A tryptophan flanked by a threonine and a phenylalanine is the landmark of this site, which runs along the strands of a fimbrial protein from Gammaproteobacteria.

Target sequence: SLTSPVGFSIRLTECSTAVSDQVKVAFYGVTDGKDPQVFKAGEGVNAASGIGLALFNELGQIIEPNTHSGFLSRLHEGDNTLRFHARYRATSREVTGGNANAFTWFALTYQ

Starting minibinder, 75 residues: LLIILENENFIGNVSVEIELSDADFEIAVKILERRAREMSKYGDIKPSFEVTEDSATLTLERGGKVNRITARRKR

The predicted pose of the binder on its target:
């Protein structure tokens, strides 16, 4: 389905809780012109319109783009996996199809 | 198609995995390959790109730290 969520994960290897037991994850990128809670979806001349891509943490809470506070997660010794999912969201009453690629980059801050 | 790009700071060994439909996977292969070429322009980054039947992985190495982005076919 076009509206099915897409799961993704960020795996941190060789973590040491003696060094840091928490990490903040922030996602950055170009947001939708009408809804700053979602990333712009669509690139190029055949871009879709009226939709954006929303990111959610494992608890189902929306992750606001370009927010310095980020999403804080507790770490345990060894390997840690942070899980997220993405869903397209309508940002306009009128939606047109097309290329719906969306781009983000993330930054980690160990506490 | 969601495209998740690198950990900007290279603070540790980090990998990202995303599962995609067949159609989205084919698009991701092209995007990750393009990204590898773009990152090769930075002298301190050593990119590599591998494609298998079910996965495409962009690996970026900088100063002993390794960041990976893997797209996988949802089967």
């Amino acid at each position: 389905s076009l509206t099915s969520p897409v799961g993704f994960s960020i795996r941190l290897t060789e973590c040491s809780t003696a060094v840091s037991d928490q990490v903040k994850v922030a996602f950055y990128g170009v947001t939708d012109g009408k809804d700053p809670q979602v990333f712009k979806a669509g690139e190029g001349v055949n871009a879709a319109s009226g939709i954006g891509l929303a990111l959610f943490n494992e608890l189902g809470q929306i992750i606001e783009p370009n927010t310095h506070s980020g999403f804080l997660s507790r770490l345990h010794e060894g390997d840690n996996t942070l899980r997220f999912h993405a869903r397209y969201r309508a940002t306009s009453r009128e939606v047109t199809g097309g290329n719906a690629n969306a781009f983000t980059w993330f930054a980690l801050t160990y506490q | 198609l969601l495209i998740i790009l690198e950990n900007e700071n290279f603070i540790g060994n980090v990998s990202v995995e995303i599962e995609l439909s067949d159609a989205d996977f084919e698009i991701a292969v092209k995007i990750l390959e393009r990204r590898a070429r773009e990152m090769s322009k930075y002298g301190d980054i050593k990119p590599s790109f591998e494609v298998t039947e079910d996965s495409a992985t962009l690996t970026l190495e900088r100063g002993g730290k390794v960041n990976r982005i893997t797209a996988r076919r949802k089967r």

The structures were computed rather than measured, so read every effect on binding as a prediction too.

At the start, the binder's first strand paired with the target backbone around Ala102 and Thr104, and its second with target Ser9 and Arg11. Each step mutated the best binder so far, which I'll call the template.

In step 1, carrying V16Y, the binder was predicted to attach less firmly. Val16, on its second strand, had rested against target Phe106, whereas tyrosine only grazed target Ser9. The ring was probably too bulky for the valine's place.

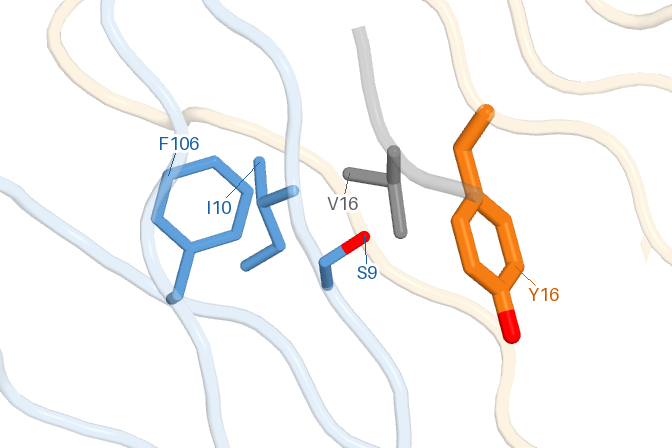
V16Y with target Ser9, Ile10 and Phe106; close-ups show the old side chain gray, the new one orange and target residues blue. Only one of the repeated predictions is pictured each time, with dashes for its possible hydrogen bonds; some don't hold up in repeat predictions, and the text doesn't count them.

With N7Y+E17D, step 2 likely ranked alongside the template, which stayed. Binder position 7 lost its contact with target Phe106. Binder Asp17 kept the backbone hydrogen bond to target Ser9, a bond that needs no particular side chain.

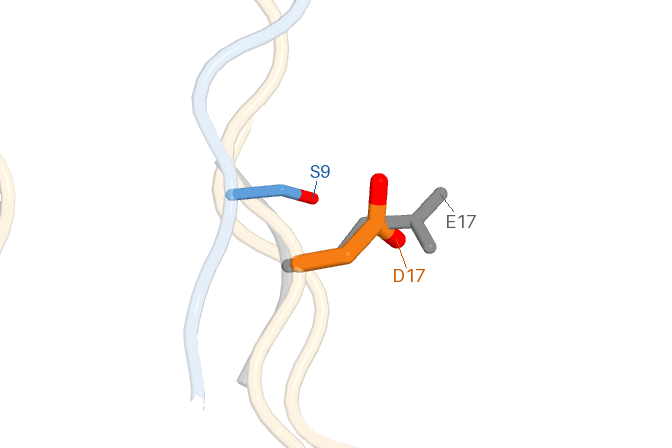
E17D beside target Ser9.

Following V14T in step 3, predicted binding was essentially unaltered, and the mutation was not kept. Threonine, shaped much like valine, still touched target Phe106 from the second strand, while trading target Leu12 for Ile10.

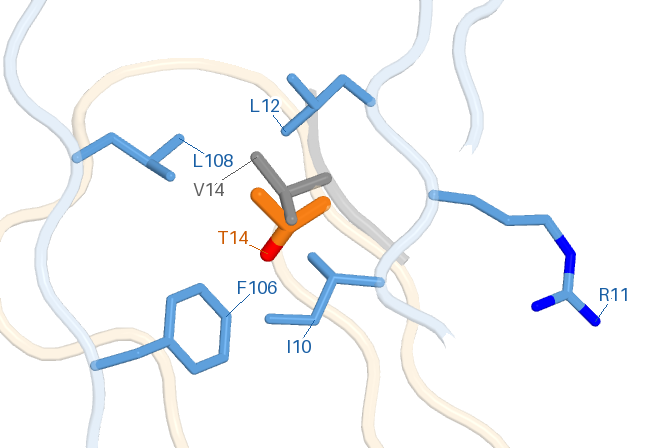
V14T among target Ile10, Leu12 and Phe106.

When step 4 introduced G12M+E17Y, the computed verdict was improvement. The binder's loop glycine had made no lasting contact, but methionine reached target Leu12, Leu108 and Tyr110. Binder Tyr17 kept its backbone pairing and also lay against target Arg11. Either added contact could explain the gain, and both mutations entered the template.

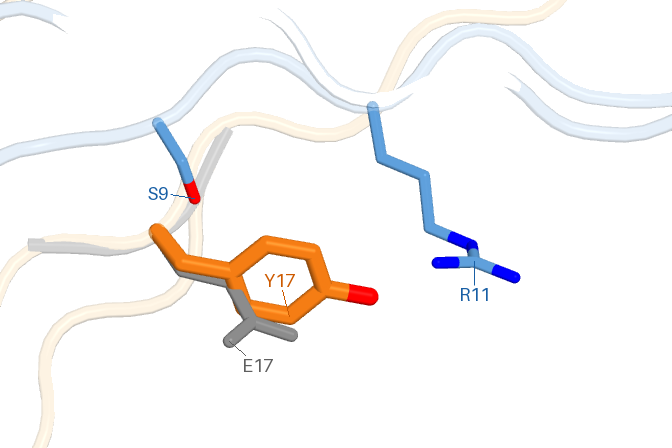
E17Y with target Ser9 and Arg11.

Carrying E6F, the step 5 binder was expected to attach more firmly, and it became the template. Its glutamate had only brushed target Trp105 and Phe106. Phenylalanine leaned on Trp105, a natural partner for an aromatic ring, and made backbone hydrogen bonds to target Thr104 and Phe106.

The first strand also appeared to have slid by one residue. Binder Ile4 now held the pairing with target Ala102 and Thr104 that binder Ile3 had at the start, so the benefit may partly reflect this new register.

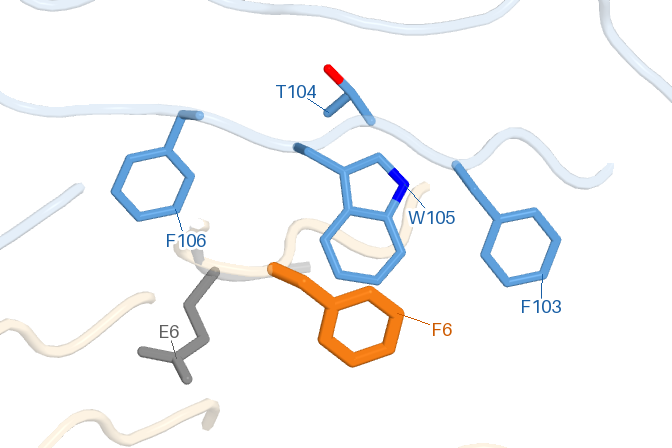
E6F with target Thr104, Trp105 and Phe106.

With I27E, step 6 was predicted to rank level with the template and was set aside. From the binder's helix, glutamate hydrogen-bonded to target Asn101, which isoleucine had hardly reached. It also sat near target Glu43, and repulsion may have offset the new bond.

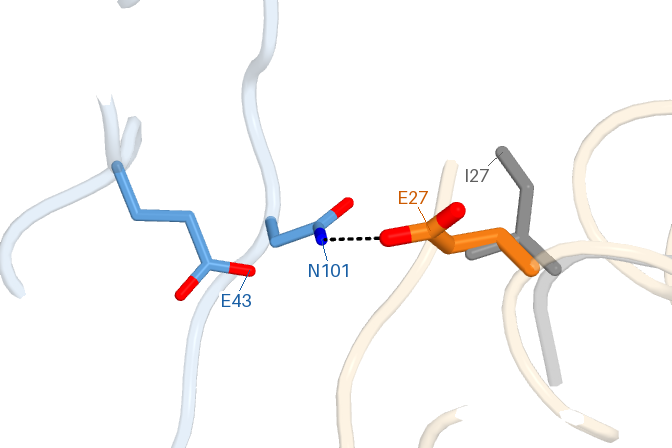
I27E near target Glu43 and Asn101.

Following L2W+F6Y+Y17H+I31Y in step 7, modeled binding was greatly reduced. Binder Trp2 left target Asn101 for the hydrophobic group around Phe8, Leu53 and Ala86. Binder Tyr6 lost the backbone pairing, and His17 no longer lay on target Arg11, although binder Tyr31 gained a hydrogen bond to target Glu43. A displaced first strand seems plausible, but no single mutation can be blamed.

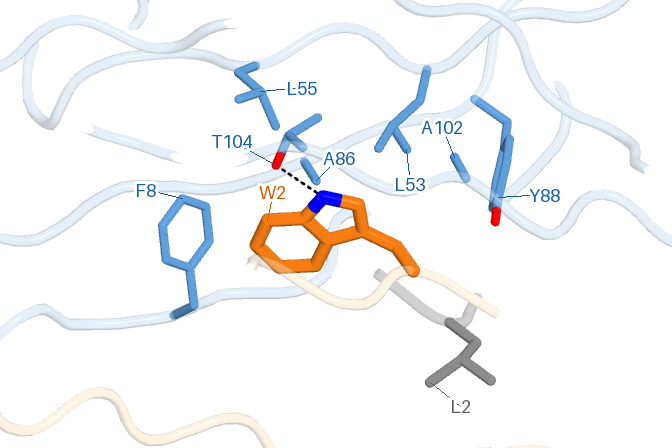
L2W among target Phe8, Leu53, Ala86 and Ala102.

For L2N+I4K+S15E+E33R in step 8, the predicted verdict was severe impairment. Backbone pairing survived, and salt bridges formed from binder Lys4 to target Glu43 and from binder Glu15 to target Arg11. Binder Arg33 stayed out of contact. However, binder Leu5 lost target Phe106, and binder Ile31 lost target Phe103. The charge pairs apparently could not replace hydrophobic packing.

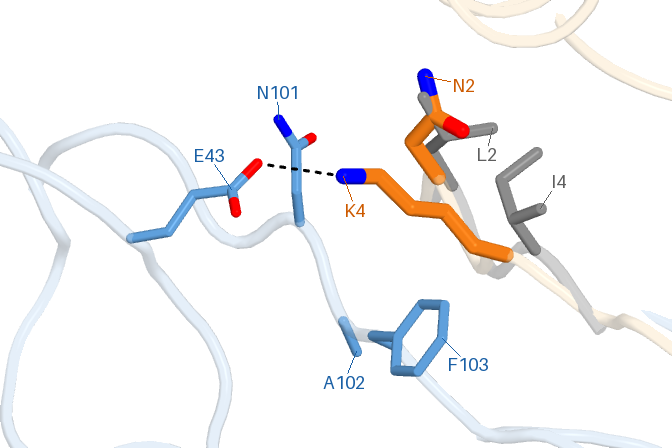
I4K and L2N with target Glu43, Asn101 and Phe103.

Carrying I4T+V14T, the step 9 binder was modeled as attaching far less firmly. Its Thr14 kept the valine's contacts, but Thr4 lost the backbone bond to target Ala102. Binder Leu1 also let go of target Ala86, Arg87 and Tyr88, suggesting that the start of the strand had loosened.

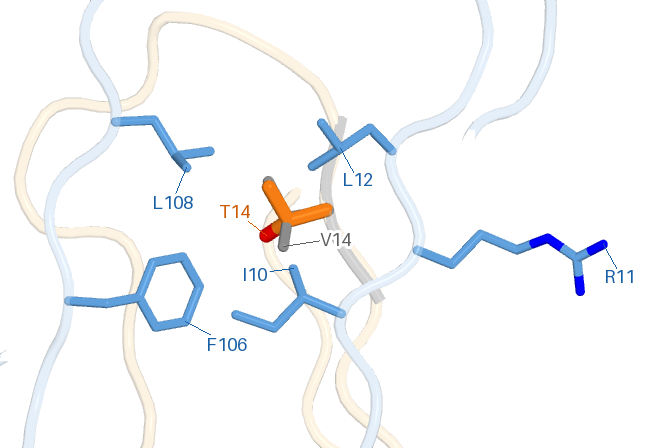
V14T with target Leu12, Phe106 and Leu108.

With V16R, step 10 likely ranked below the template. Arginine left target Phe106 to touch Ile10 and hydrogen-bond to the Ser9 backbone, while binder Tyr17 lost its own bond to that serine. As with tyrosine earlier, a larger, more polar side chain seemed a poor substitute for valine.

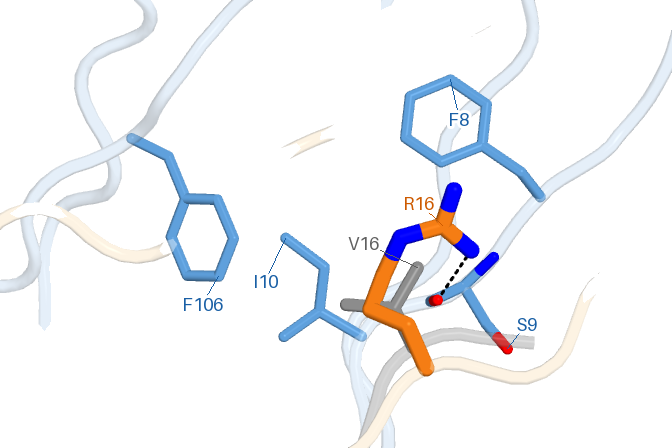
V16R with target Ser9, Ile10 and Phe106.

Following L1I+I3W+N13Y+I18M in step 11, predicted binding fell sharply. Binder Trp3 spread across target Phe8, Leu53, Leu55, Ala86 and Ala102, but binder Ile1 retained only target Val6 and Tyr88. Binder Tyr13 lost the hydrogen bond to target Glu14, and Met18 came away from target Val6 and Phe8. Those losses may have outweighed the tryptophan's wider reach.

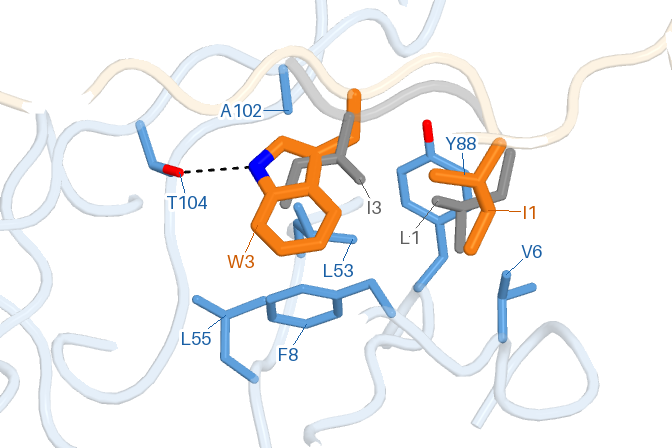
I3W and L1I among target Val6, Phe8, Leu53 and Tyr88.

When step 12 introduced L1F+I3M+I11W+R35P, the computed verdict was major impairment. Binder Phe1 kept only target Leu53 and Ala86, Met3 moved to target Phe8 and Thr104, and Trp11 added target Thr109. Binder Pro35 lost the arginine's contact with target Trp105, and first-strand backbone bonds broke. Proline may also have disturbed the helix, though its effect was not isolated.

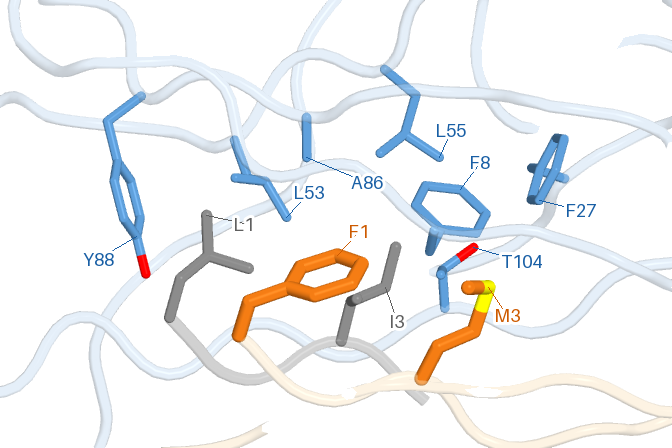
L1F and I3M with target Phe8, Leu53, Ala86 and Thr104, the old binder laid onto the new pose.

Carrying I4Y+L5I+M12V+N13S, the step 13 binder was predicted to attach far less firmly. It could not be placed reliably, so there were no new contacts to interpret. In the template, binder Leu5 had nestled among target Phe8, Phe27, Thr104 and Phe106, and binder Met12 had covered the patch around target Leu108, so considerable packing was at stake.

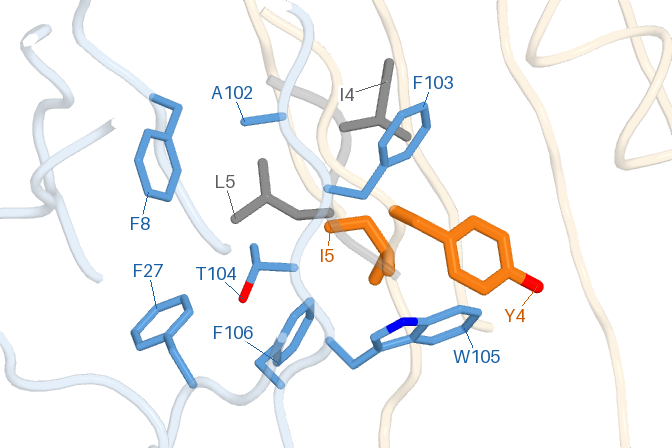
L5I and I4Y with target Phe8, Phe27, Phe103 and Phe106, the variant laid onto the earlier design's pose.

With E8R, step 14 likely stood alongside the template and was not adopted. The loop arginine kept the backbone bond to target Phe106 and added contact with Trp105. Arginine often sits well on an aromatic ring, but here it brought no clear gain.

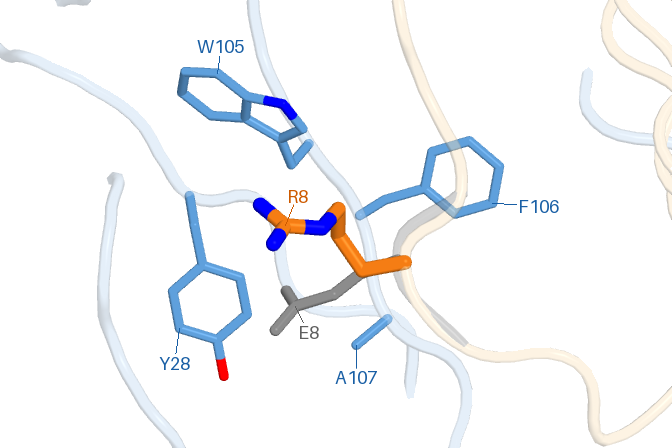
E8R with target Tyr28, Trp105 and Phe106.

Following I3T+L5K+S15V+R35P in step 15, computed binding was much reduced, and the binder's placement was uncertain. Its Ile3 had touched target Leu53, and its Leu5 had sat among the target's phenylalanines. Polar or charged replacements would probably be costly there, though the helix proline or the second-strand valine could have contributed.

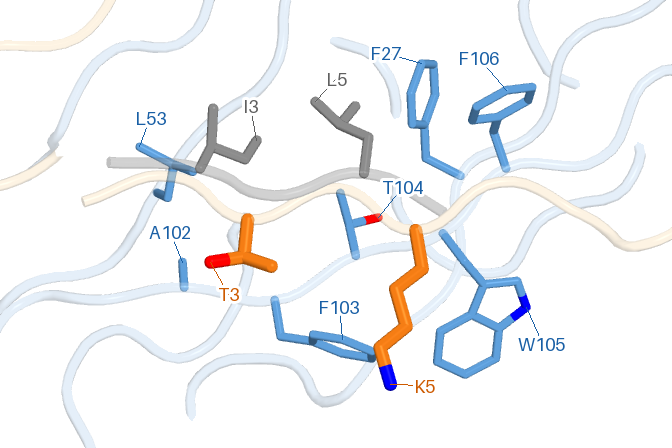
L5K and I3T with target Phe27, Leu53 and Phe106.

For E8P+N9R+Y17E+S21D in step 16, the predicted verdict was a large impairment. Proline has no backbone amide hydrogen, and binder position 8 lost its bond to target Phe106. Binder Arg9 gave up the asparagine's hold on target Ala107 and Leu108, Glu17 lost the packing against target Arg11, and Asp21 remained uninvolved. The first strand's tip also regained contacts from the starting design, hinting that it had slipped back.

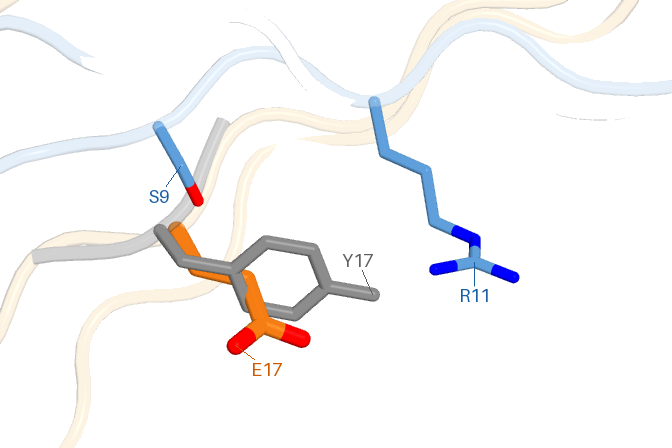
Y17E beside target Ser9 and Arg11.

Carrying V14T alone, the step 17 binder was expected to attach less firmly. Threonine still touched target Leu12 and Phe106, while binder Asn7 lost a hydrogen bond to the Phe106 backbone. The contacts don't clearly explain why this mutation had been tolerated in step 3. The steeper drop in step 9, from this same template, suggested that I4T had added a cost.

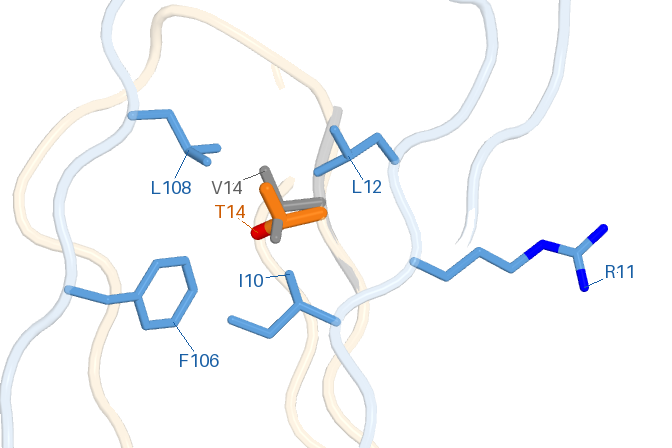
V14T near target Ile10, Leu12, Phe106 and Leu108.

With E8R+E19R+I27E+V66T, step 18 likely ranked above the template, and all four mutations were carried forward. Binder Arg8 lay against target Trp105, and Glu27 hydrogen-bonded to target Asn101 near Glu43. Binder position 19 still only skimmed target Val6 and Gly7, and position 66 made no lasting contact. E8R and I27E had each been neutral alone, so the contacts leave this gain unexplained.

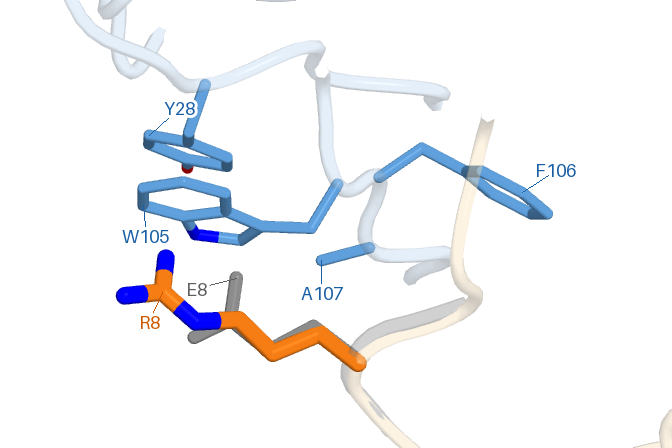
E8R beside target Trp105, Phe106 and Ala107.

Following S15A+E27F in step 19, predicted binding was greatly reduced. Binder Ala15 kept the backbone bond to target Arg11, but binder Phe27 lost the hydrogen bond to target Asn101. Binder Leu1 also lost target Arg87, and binder Asn7 its bond to target Phe106. These modest changes only partly account for so large a drop.

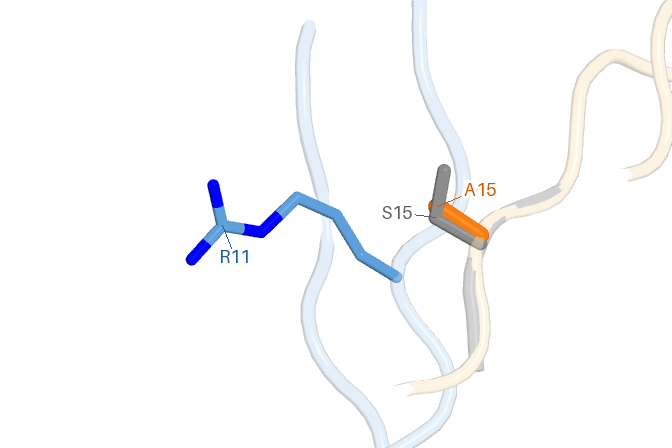
S15A beside target Arg11.

The best design was the step 18 template, E6F+E8R+G12M+E17Y+E19R+I27E+V66T relative to the start. It was predicted to bind far better than the starting binder, with a confidently modeled interface.

Its sequence: LLIILFNRNFIMNVSVYIRLSDADFEEAVKILERRAREMSKYGDIKPSFEVTEDSATLTLERGGKTNRITARRKR

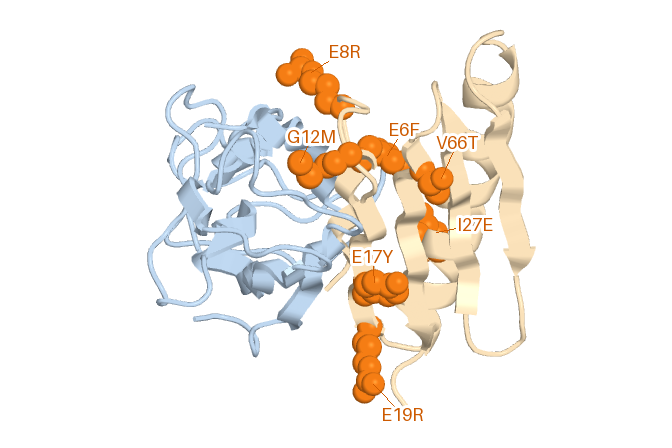
The whole final complex, with the target pale blue, the binder pale orange and side chains that differ from the start as orange spheres.

The predictions favored a binder that paired one strand with target Ala102 through Phe106 and another with target Ser9 through Thr13, with hydrophobic side chains filling the space between. On the binder, that meant leucine at 1 and 5, isoleucine at 3 and 18, and compact valines at 14 and 16 against target Phe106. Binder Ile4 and Ile31 covered target Phe103. Gains came with binder Phe6, with Met12 and Tyr17 together, and with the combination that included Arg8 and Glu27.

The predictions argued against large residues at binder position 16 and, in the improved template, threonine at 14. On the less direct evidence of combined mutations, they also disfavored polar or bulky aromatic replacements across positions 1 to 5, and proline at 8 or 35. Variants that lost existing packing or backbone pairing often fared poorly even when they gained a salt bridge or a broad aromatic contact.